The target is Replication factor A protein 3 from Ascomycota, or possibly one domain of it: MDKPTPRINVSLCEQFVDQTVRMIVKVKKLKGDTALVDSCGLIEVHLNRDSNFIEGNAFEIIGKINPDLSVNVLTAINFGKDIDFEAVNLVVQVSHKYHELFY

The starting binder is a nanobody: ELQLVESGGGLVQAGGSLTVSCAASGDISSIRAMGWSRQAPGKERELVAEITSLGFTIYADTVKGRFTISRDNAKNTLYLQMNSLKPEDTAMYYCAAKLVGRGSWAFAHWGQGTQVTVSG

In silico complex, binder last:
Amino acid sequence: MDKPTPRINVSLCEQFVDQTVRMIVKVKKLKGDTALVDSCGLIEVHLNRDSNFIEGNAFEIIGKINPDLSVNVLTAINFGKDIDFEAVNLVVQVSHKYHELFY
Amino acid sequence: ELQLVESGGGLVQAGGSLTVSCAASGDISSIRAMGWSRQAPGKERELVAEITSLGFTIYADTVKGRFTISRDNAKNTLYLQMNSLKPEDTAMYYCAAKLVGRGSWAFAHWGQGTQVTVSG
Repeated sequence: MDKPTPRINVSLCEQFVDQTVRMIVKVKKLKGDTALVDSCGLIEVHLNRDSNFIEGNAFEIIGKINPDLSVNVLTAINFGKDIDFEAVNLVVQVSHKYHELFY
Repeated sequence: ELQLVESGGGLVQAGGSLTVSCAASGDISSIRAMGWSRQAPGKERELVAEITSLGFTIYADTVKGRFTISRDNAKNTLYLQMNSLKPEDTAMYYCAAKLVGRGSWAFAHWGQGTQVTVSG
């Protein structure tokens, strides 16, 4: 019925240009309406007014991948500081290995 | 084709300062980040500093507070200001770029390097 928004990390961003994706990221640095985040790699994101990023916290973002490989954030949910990014990365890798026919 | 040319290396006494430069020319529109890495004899190449297209900077812990990366977009030139130099900073310093469309989030294009030697 509905195709789920793909969950990716930075290593997959080039494959999803112009698409809406979900990512779990750690906020590394904030600068005005932009941020540097980490999801198995560093990537730049453009925040919207409602994003409320906190340095050091994990967030789940839904956003659109730009051709320059930055991300325009649409929504963001604060997941706090206790996210196991190794486990998140493994889930991303497994989901794409077994679900390539759906993307 | 993208070209990266380093300059400004040399011999400096411990505690001194030096600025190395990297001029980018050619297909510069594909660059999404630039940085400096270094390789001392017998060691693996290591990241020193990186600057992203939106101006975020990243430093190795061993150089934080002593080194400053900057970029002059009008001149397409990357700089590394190195202060309070130590003998351990002796290495070949390489300019590098991350490129859009390469399928890799590692540095994909490298200059030939400029030698920095810190005596004392």

The site spans a helix bearing target Val10, Ser11 and Glu14, strands bearing Lys29, Lys31, Thr34, Leu36, Leu42, Glu44, His46, Leu69 and Ser70, and loops that include Gly41 and Asp68. Numbering is sequential along each chain and follows no antibody scheme.

All structures and effects here are computed; none is measured. Each step alters the best design so far, called the parent, and every change is in the binder.

## Step 1: Positions 56 and 57

The changes p.Phe56Leu + p.Thr57Asp alter CDR2 of the starting design, whose contacts are unknown because it cannot be reliably placed on the target. Computed binding goes down. The variant also lacks a reliable placement, so no contacts explain the result, and the parent stays.

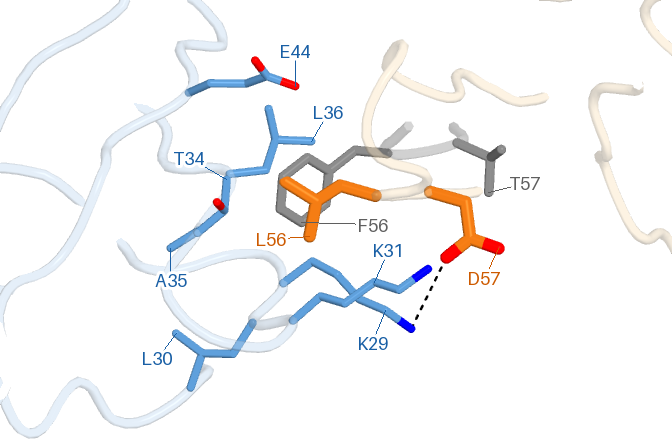
The changes p.Phe56Leu + p.Thr57Asp, with old side chains gray, new ones orange, and target residues including Lys29, Leu36 and Glu44 blue. Each close-up shows one of several predicted models, with close polar atoms joined by dashes; the text goes by what most predictions agree on, which may be fewer bonds.

## Step 2: Positions 32 and 100

Again without known contacts, p.Arg32Lys + p.Val100Ile makes conservative exchanges in CDR1 and CDR3. The pair is predicted to be helpful and gives the new parent.

A defined complex emerges. Lys32 forms a salt bridge with target Glu44 and a hydrogen bond to the backbone of target Asp68, while Ile100 rests against target Leu69. A compact positive group and added nonpolar surface may both contribute.

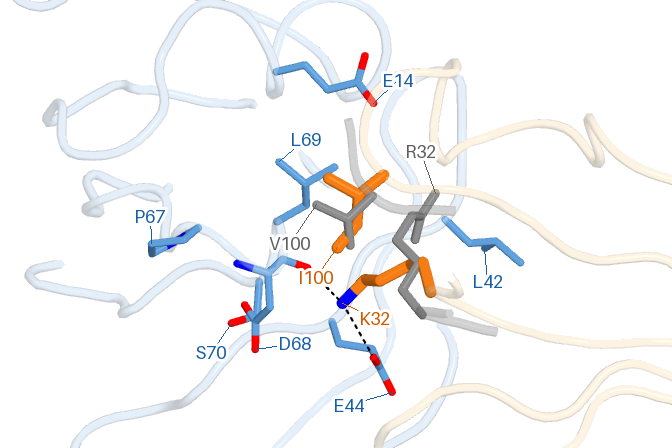
The changes p.Arg32Lys + p.Val100Ile with target Glu44, Asp68 and Leu69.

## Step 3: Positions 58 and 106

In p.Ile58Leu + p.Ala106Lys, the outgoing CDR2 isoleucine lies against target Leu36, and the CDR3 alanine has no lasting contact. Computed binding goes up, and both changes are kept.

Leu58 reaches target Lys29 and Leu42 as well as Leu36, whereas Lys106 finds no steady partner. Moving the side-chain branch outward at 58 probably fits this largely nonpolar patch better, though that change is not tested alone.

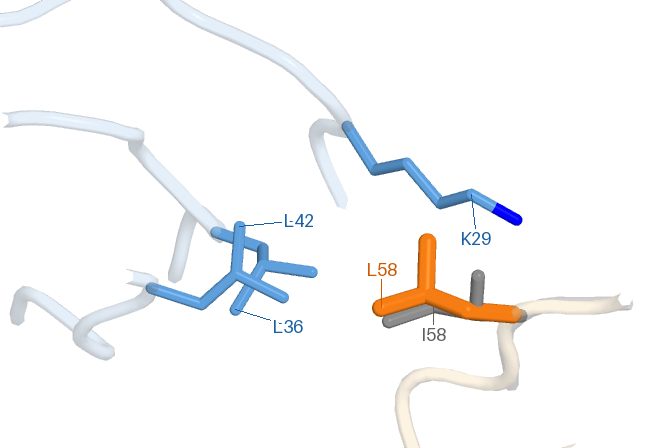
The change p.Ile58Leu beside target Lys29, Leu36 and Leu42.

## Step 4: Positions 32, 54, 103 and 104

All three loops take part in p.Lys32Asp + p.Leu54Phe + p.Gly103Asn + p.Ser104Ala. Lys32 pairs with target Glu44. Leu54 lies on target Thr34, Glu44 and His46, with backbone hydrogen bonds to Lys31 and Glu44. Gly103 and Ser104 graze target Glu14.

The set is computed to be strongly unfavorable and is dropped. No reliable complex remains. Aspartate at 32 would face the acidic target Glu44, plausibly turning attraction into repulsion, but the four effects cannot be separated.

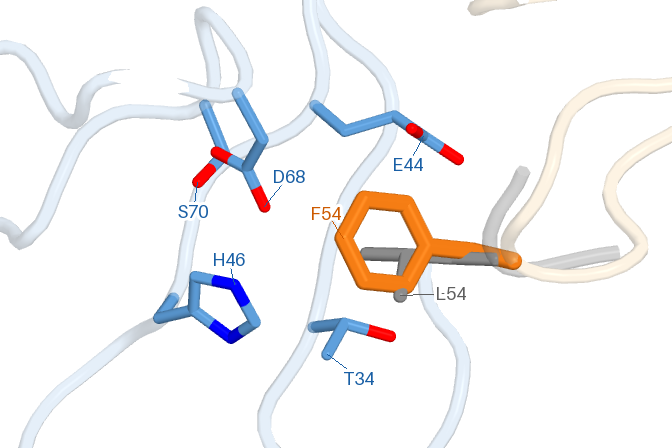
The change p.Leu54Phe, overlaid on the parent's pose, near target Thr34, Glu44 and His46.

## Step 5: Positions 32 and 101

Two arginines enter with p.Lys32Arg + p.Gly101Arg. Lys32 bonds to target Glu44 and Asp68, and the Gly101 backbone hydrogen-bonds to target Glu14. Computed binding goes down, leaving the parent in place.

Arg32 merely brushes target Leu42, Asp68 and Leu69, and Arg101 holds no steady contact. Positive charge alone seems insufficient at 32, where the broad guanidinium group may not fit as lysine's amine does.

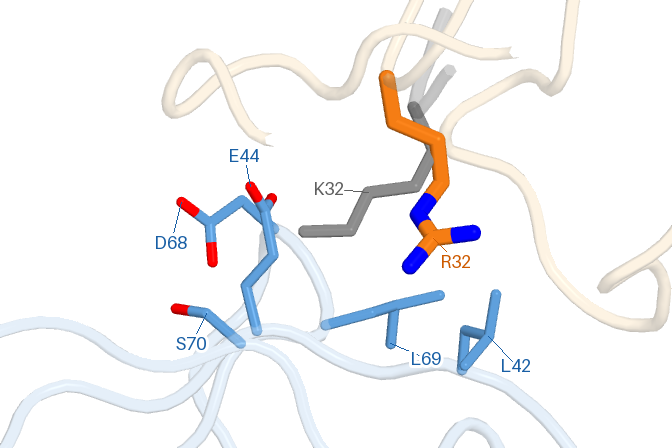
The change p.Lys32Arg with target Leu42, Glu44, Asp68 and Leu69.

## Step 6: Positions 53, 54, 99 and 100

This step is p.Ser53Arg + p.Leu54Pro + p.Leu99Pro + p.Ile100Phe. Ser53 and the Leu54 backbone hydrogen-bond to target Glu44, Leu99 grazes target Glu14, and Ile100 sits on target Asp68 and Leu69.

The combination is predicted to be very harmful and is discarded. The binder loses its defined position. Proline has no backbone NH to donate and restricts loop shape, while arginine and phenylalanine add bulk; any of these could be responsible.

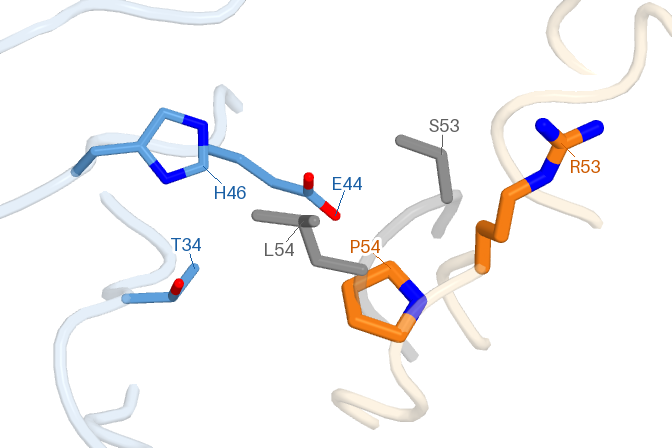
The changes p.Ser53Arg + p.Leu54Pro near target Thr34, Glu44 and His46.

## Step 7: Positions 54 and 104

With p.Leu54Trp + p.Ser104Arg, larger residues replace the leucine on target Thr34, Glu44 and His46 and the serine that skims target Glu14 and Leu69. Computed binding goes down sharply, so neither is kept.

There is no trustworthy complex to inspect. The indole may be too large for its place, or the long arginine may disturb CDR3.

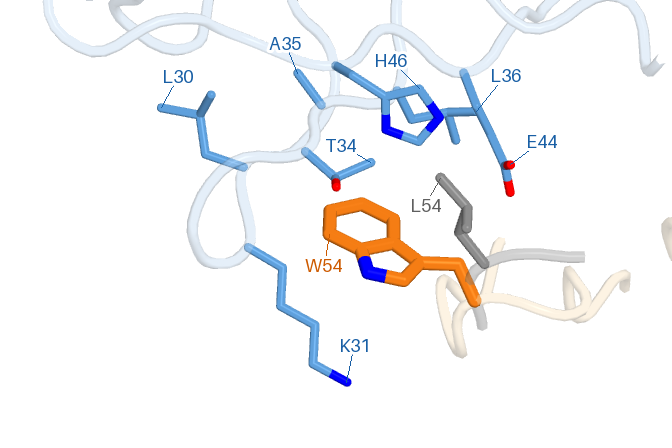
The change p.Leu54Trp among target Lys31, Thr34, Glu44 and His46.

## Step 8: Positions 30, 104, 105 and 108

Before p.Ser30Arg + p.Ser104Val + p.Trp105Pro + p.Ala108Ser, Trp105 leans on target Val10 and Ser11, Ser104 makes glancing contacts, and the other two have no steady partner. The set is computed to be favorable and passes into the parent.

Val104 now meets target Ser11, Pro105 just reaches target Val10, and Arg30 and Ser108 remain unengaged. Gly101 loses its hydrogen bond to target Glu14. These contacts do not explain the gain; proline may help by stiffening CDR3.

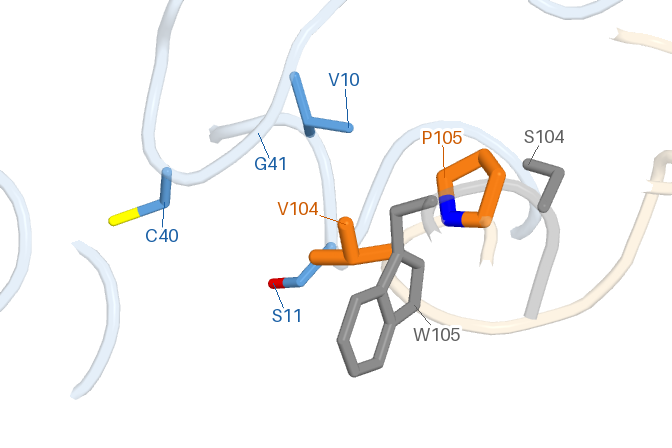
The changes p.Ser104Val + p.Trp105Pro near target Val10 and Ser11, with the old binder overlaid on the new pose.

## Step 9: Positions 54, 102 and 104

Next comes p.Leu54Phe + p.Arg102Glu + p.Val104Ile. Leu54 covers target Thr34, Glu44 and His46, Arg102 brushes target Glu14 and Gln15, and Val104 touches target Ser11. Computed binding goes up, and all three carry forward.

Phe54 retains leucine's contacts and backbone bonds and adds target Ser70. Ile104 lies on target Leu69, and Gly101 regains its bond to target Glu14. The flat ring plausibly covers more of the strand surface. Its acceptance here suggests that the loss in step 4 involves the accompanying changes.

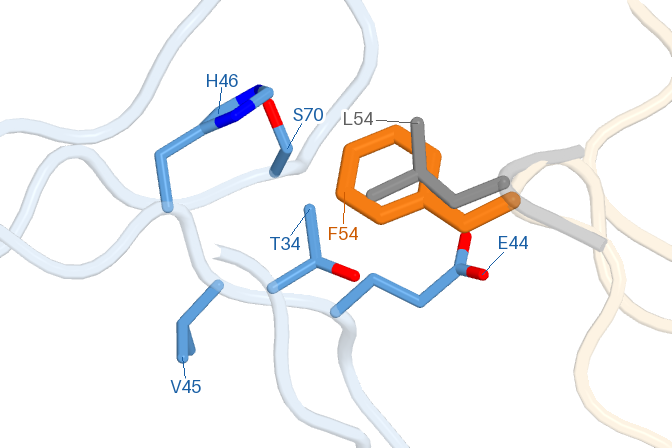
The change p.Leu54Phe with target Thr34, Glu44, His46 and Ser70.

## Step 10: Positions 99 and 104

Two CDR3 side chains shrink in p.Leu99Val + p.Ile104Val. Leu99 scarcely reaches target Glu14, and Ile104 rests on target Leu69. The pair is predicted to be helpful, making this variant the parent.

Val99 stays peripheral. Val104 keeps the contact with target Leu69, and the backbones of Val104 and Glu102 gain hydrogen bonds to target Glu14. Smaller side chains may let the loop settle around that carboxylate, a good acceptor for backbone NH groups.

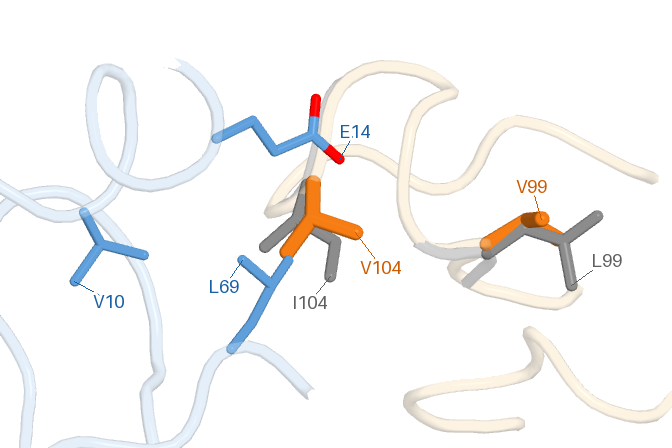
The changes p.Leu99Val + p.Ile104Val near target Val10, Glu14 and Leu69.

## Step 11: Positions 32 and 54

The changes p.Lys32Arg + p.Phe54Lys replace the salt-bridge partner of target Glu44 and the ring spanning target Thr34, Glu44, His46 and Ser70. They are computed to be strongly unfavorable and are not retained.

Arg32 bonds to the backbone of target Leu42 and makes no salt bridge. Lys54 keeps the backbone bonds but lies only against target Glu44, and binder Glu102 and Val104 lose their bonds to target Glu14. Lost charge pairing and reduced coverage probably both matter.

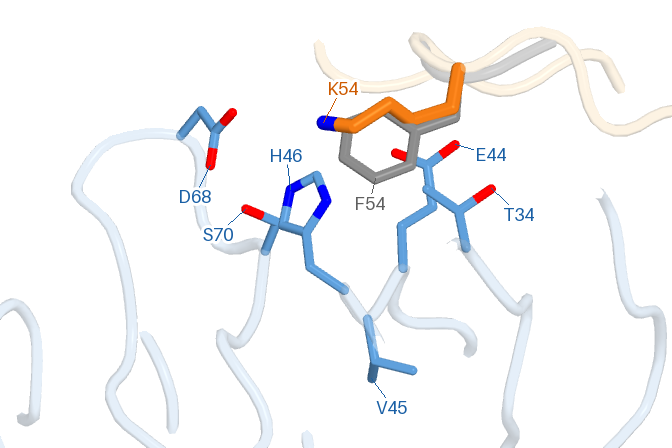
The change p.Phe54Lys beside target Thr34, Glu44, His46 and Ser70.

## Step 12: Positions 54 and 101

In p.Phe54His + p.Gly101Ile, the same phenyl ring is exchanged, along with a glycine whose backbone bonds to target Glu14. Computed binding goes down steeply, and the parent stands.

The variant has no dependable placement. Histidine is more polar than leucine or phenylalanine, and a branched residue at 101 may obstruct the turn around target Glu14.

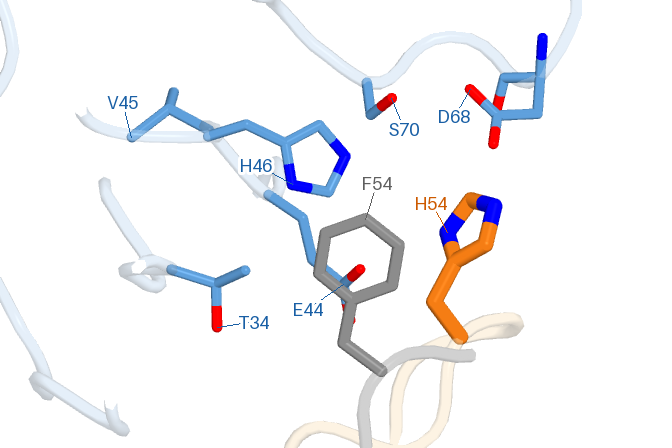
The change p.Phe54His with target Thr34, Glu44 and His46.

## Step 13: Positions 53 and 100

Ser53 hydrogen-bonds to target Glu44, and Ile100 lies against target Asp68 and Leu69. Replacing them through p.Ser53Asn + p.Ile100His is predicted to be very harmful, and the variant is set aside.

No defined complex is obtained. As in step 6, both positions change together, so the cause could be extra length at 53, a ring at 100, or both.

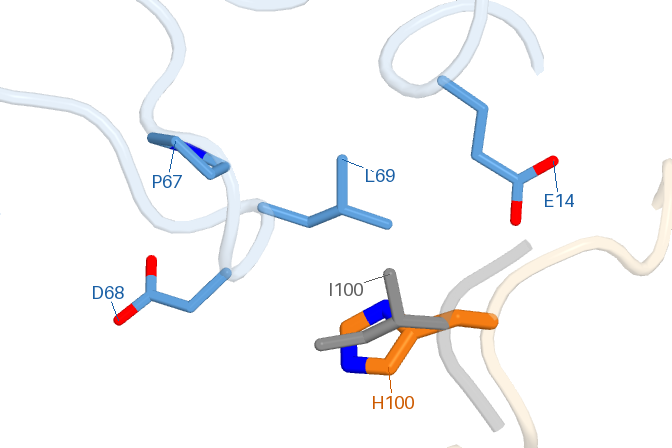
The change p.Ile100His near target Pro67, Asp68 and Leu69.

## Step 14: Positions 58 and 104

The pair p.Leu58Met + p.Val104Ser replaces the leucine on target Lys29, Leu36 and Leu42 and the valine on target Leu69. Computed binding goes down by a wide margin, so the parent is unchanged.

Met58 misses target Leu42. Ser104 keeps its backbone bond to target Glu14 but leaves Leu69, and binder Glu102 and Gly103 lose their bonds to that glutamate. Valine's nonpolar contact may therefore help hold the neighboring backbone in position.

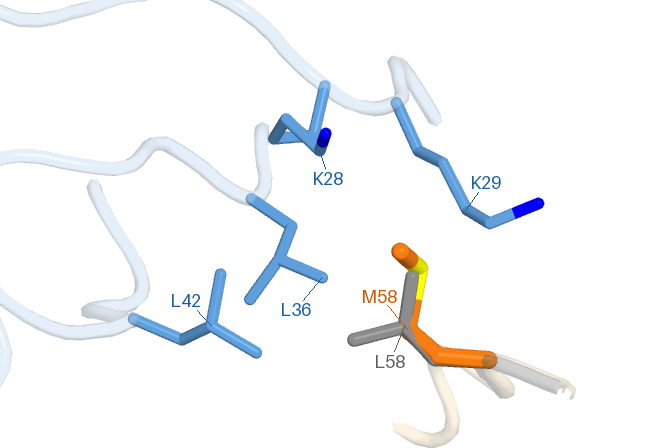
The change p.Leu58Met beside target Lys29, Leu36 and Leu42.

## Step 15: Positions 50 and 56

Within CDR2, p.Glu50Phe + p.Phe56Asp adds one ring and removes another. Glu50 only grazes target Leu42, whereas Phe56 nestles among target Lys29, Leu30, Lys31, Thr34, Ala35, Leu36 and Glu44.

The exchange is computed to be highly unfavorable and is dropped. It leaves no reliable complex. Aspartate would probably leave the ring's seat unfilled and bring negative charge near target Glu44, although Phe50 may also contribute.

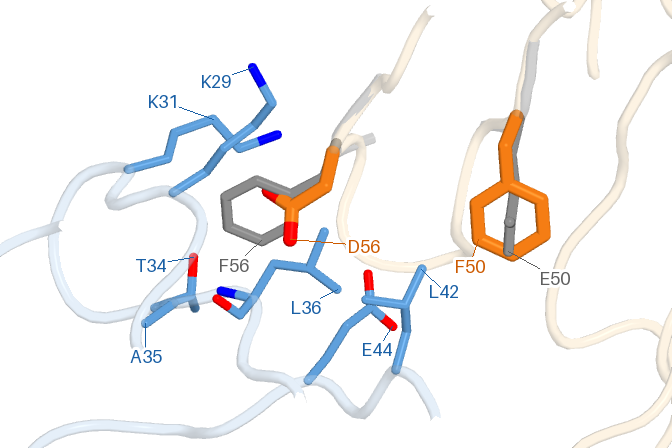
The changes p.Glu50Phe + p.Phe56Asp, overlaid on the parent's pose, with target Lys29, Leu36, Leu42 and Glu44.

## Step 16: Positions 56 and 103

With p.Phe56Tyr + p.Gly103Asp, the ring on the target strands gains a hydroxyl, and a glycine bonded to target Glu14 becomes acidic. This is predicted to be very harmful, and neither change survives.

The binder's position becomes uncertain. The hydroxyl may lack room or a partner, and Asp103 may repel target Glu14 or strain the turn.

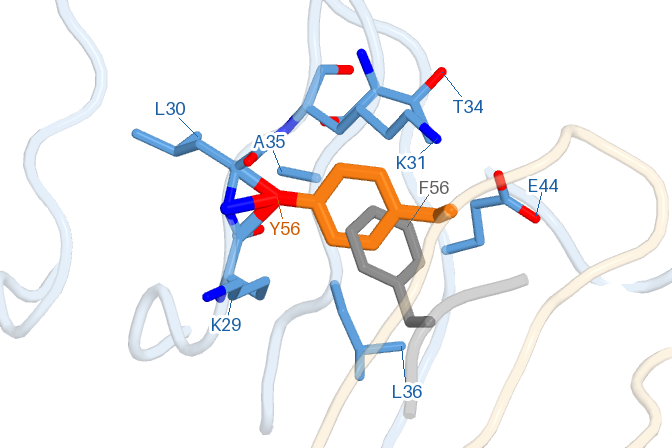
The change p.Phe56Tyr among target Lys29, Lys31, Thr34 and Leu36.

## Step 17: Positions 54, 56, 101 and 103

The set p.Phe54Leu + p.Phe56Leu + p.Gly101Ile + p.Gly103Ser replaces both rings on the target strands and both glycines bonded to target Glu14. Computed binding goes down greatly, and the parent is retained.

No credible complex results. Since earlier parents accommodate Leu54, the likelier causes are reduced coverage at 56 and lost glycine flexibility.

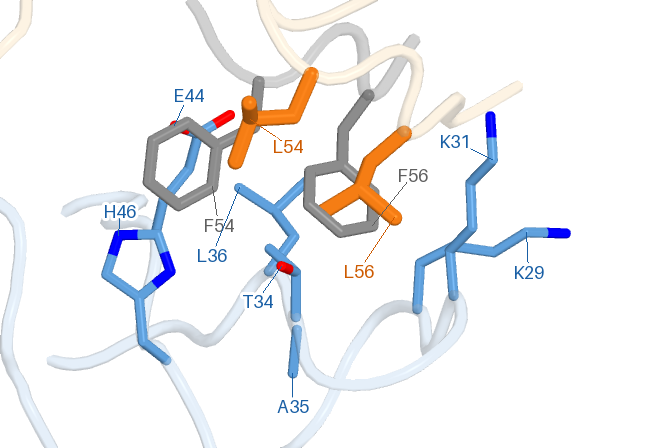
The changes p.Phe54Leu + p.Phe56Leu with target Lys31, Thr34, Leu36, Glu44 and His46.

## The resulting design

The best design overall comes from step 10: ELQLVESGGGLVQAGGSLTVSCAASGDISRIKAMGWSRQAPGKERELVAEITSFGFTLYADTVKGRFTISRDNAKNTLYLQMNSLKPEDTAMYYCAAKVIGEGVPKFSHWGQGTQVTVSG

Its predicted binding is far better than that of the start, and its interface is modelled with confidence. It carries p.Ser30Arg + p.Arg32Lys + p.Leu54Phe + p.Ile58Leu + p.Leu99Val + p.Val100Ile + p.Arg102Glu + p.Ser104Val + p.Trp105Pro + p.Ala106Lys + p.Ala108Ser.

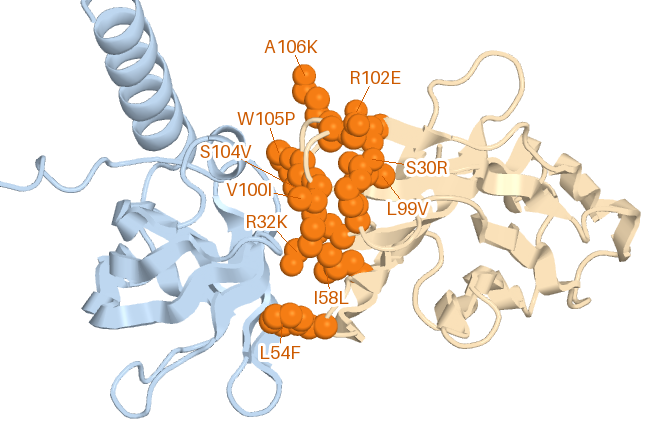
The whole final complex, with the target pale blue, the binder pale orange, and side chains that differ from the start as orange spheres.

## What the target prefers

Because every step combines changes, preferences at single positions are inferences. Around target Glu44, the predictions favor lysine at binder position 32 for a salt bridge, supported by hydrogen bonds from the small residues Thr52 and Ser53. On the adjoining strands they favor nonpolar cover: phenylalanine at binder positions 54 and 56, and leucine at 58 reaching target Leu36 and Leu42. The binder's Thr57 adds a backbone bond to target Lys29.

Target Glu14 is recognized by the backbone of binder residues 101 to 104, with glycine favored at 101 and 103. On either side, the binder's aliphatic Ile100 and Val104 hold target Leu69, while its Pro105 rests on target Val10, Ser11 and Gly41.

The predictions argue against arginine or aspartate at binder position 32, larger residues at 53, proline, tryptophan or polar residues at 54, and rings at 100. They also discourage replacing Phe56 or either glycine, or giving up the branched side chains at 58 and 104. What they favor is compact polar groups and a flexible turn at the two target glutamates, with closely fitted nonpolar side chains around them.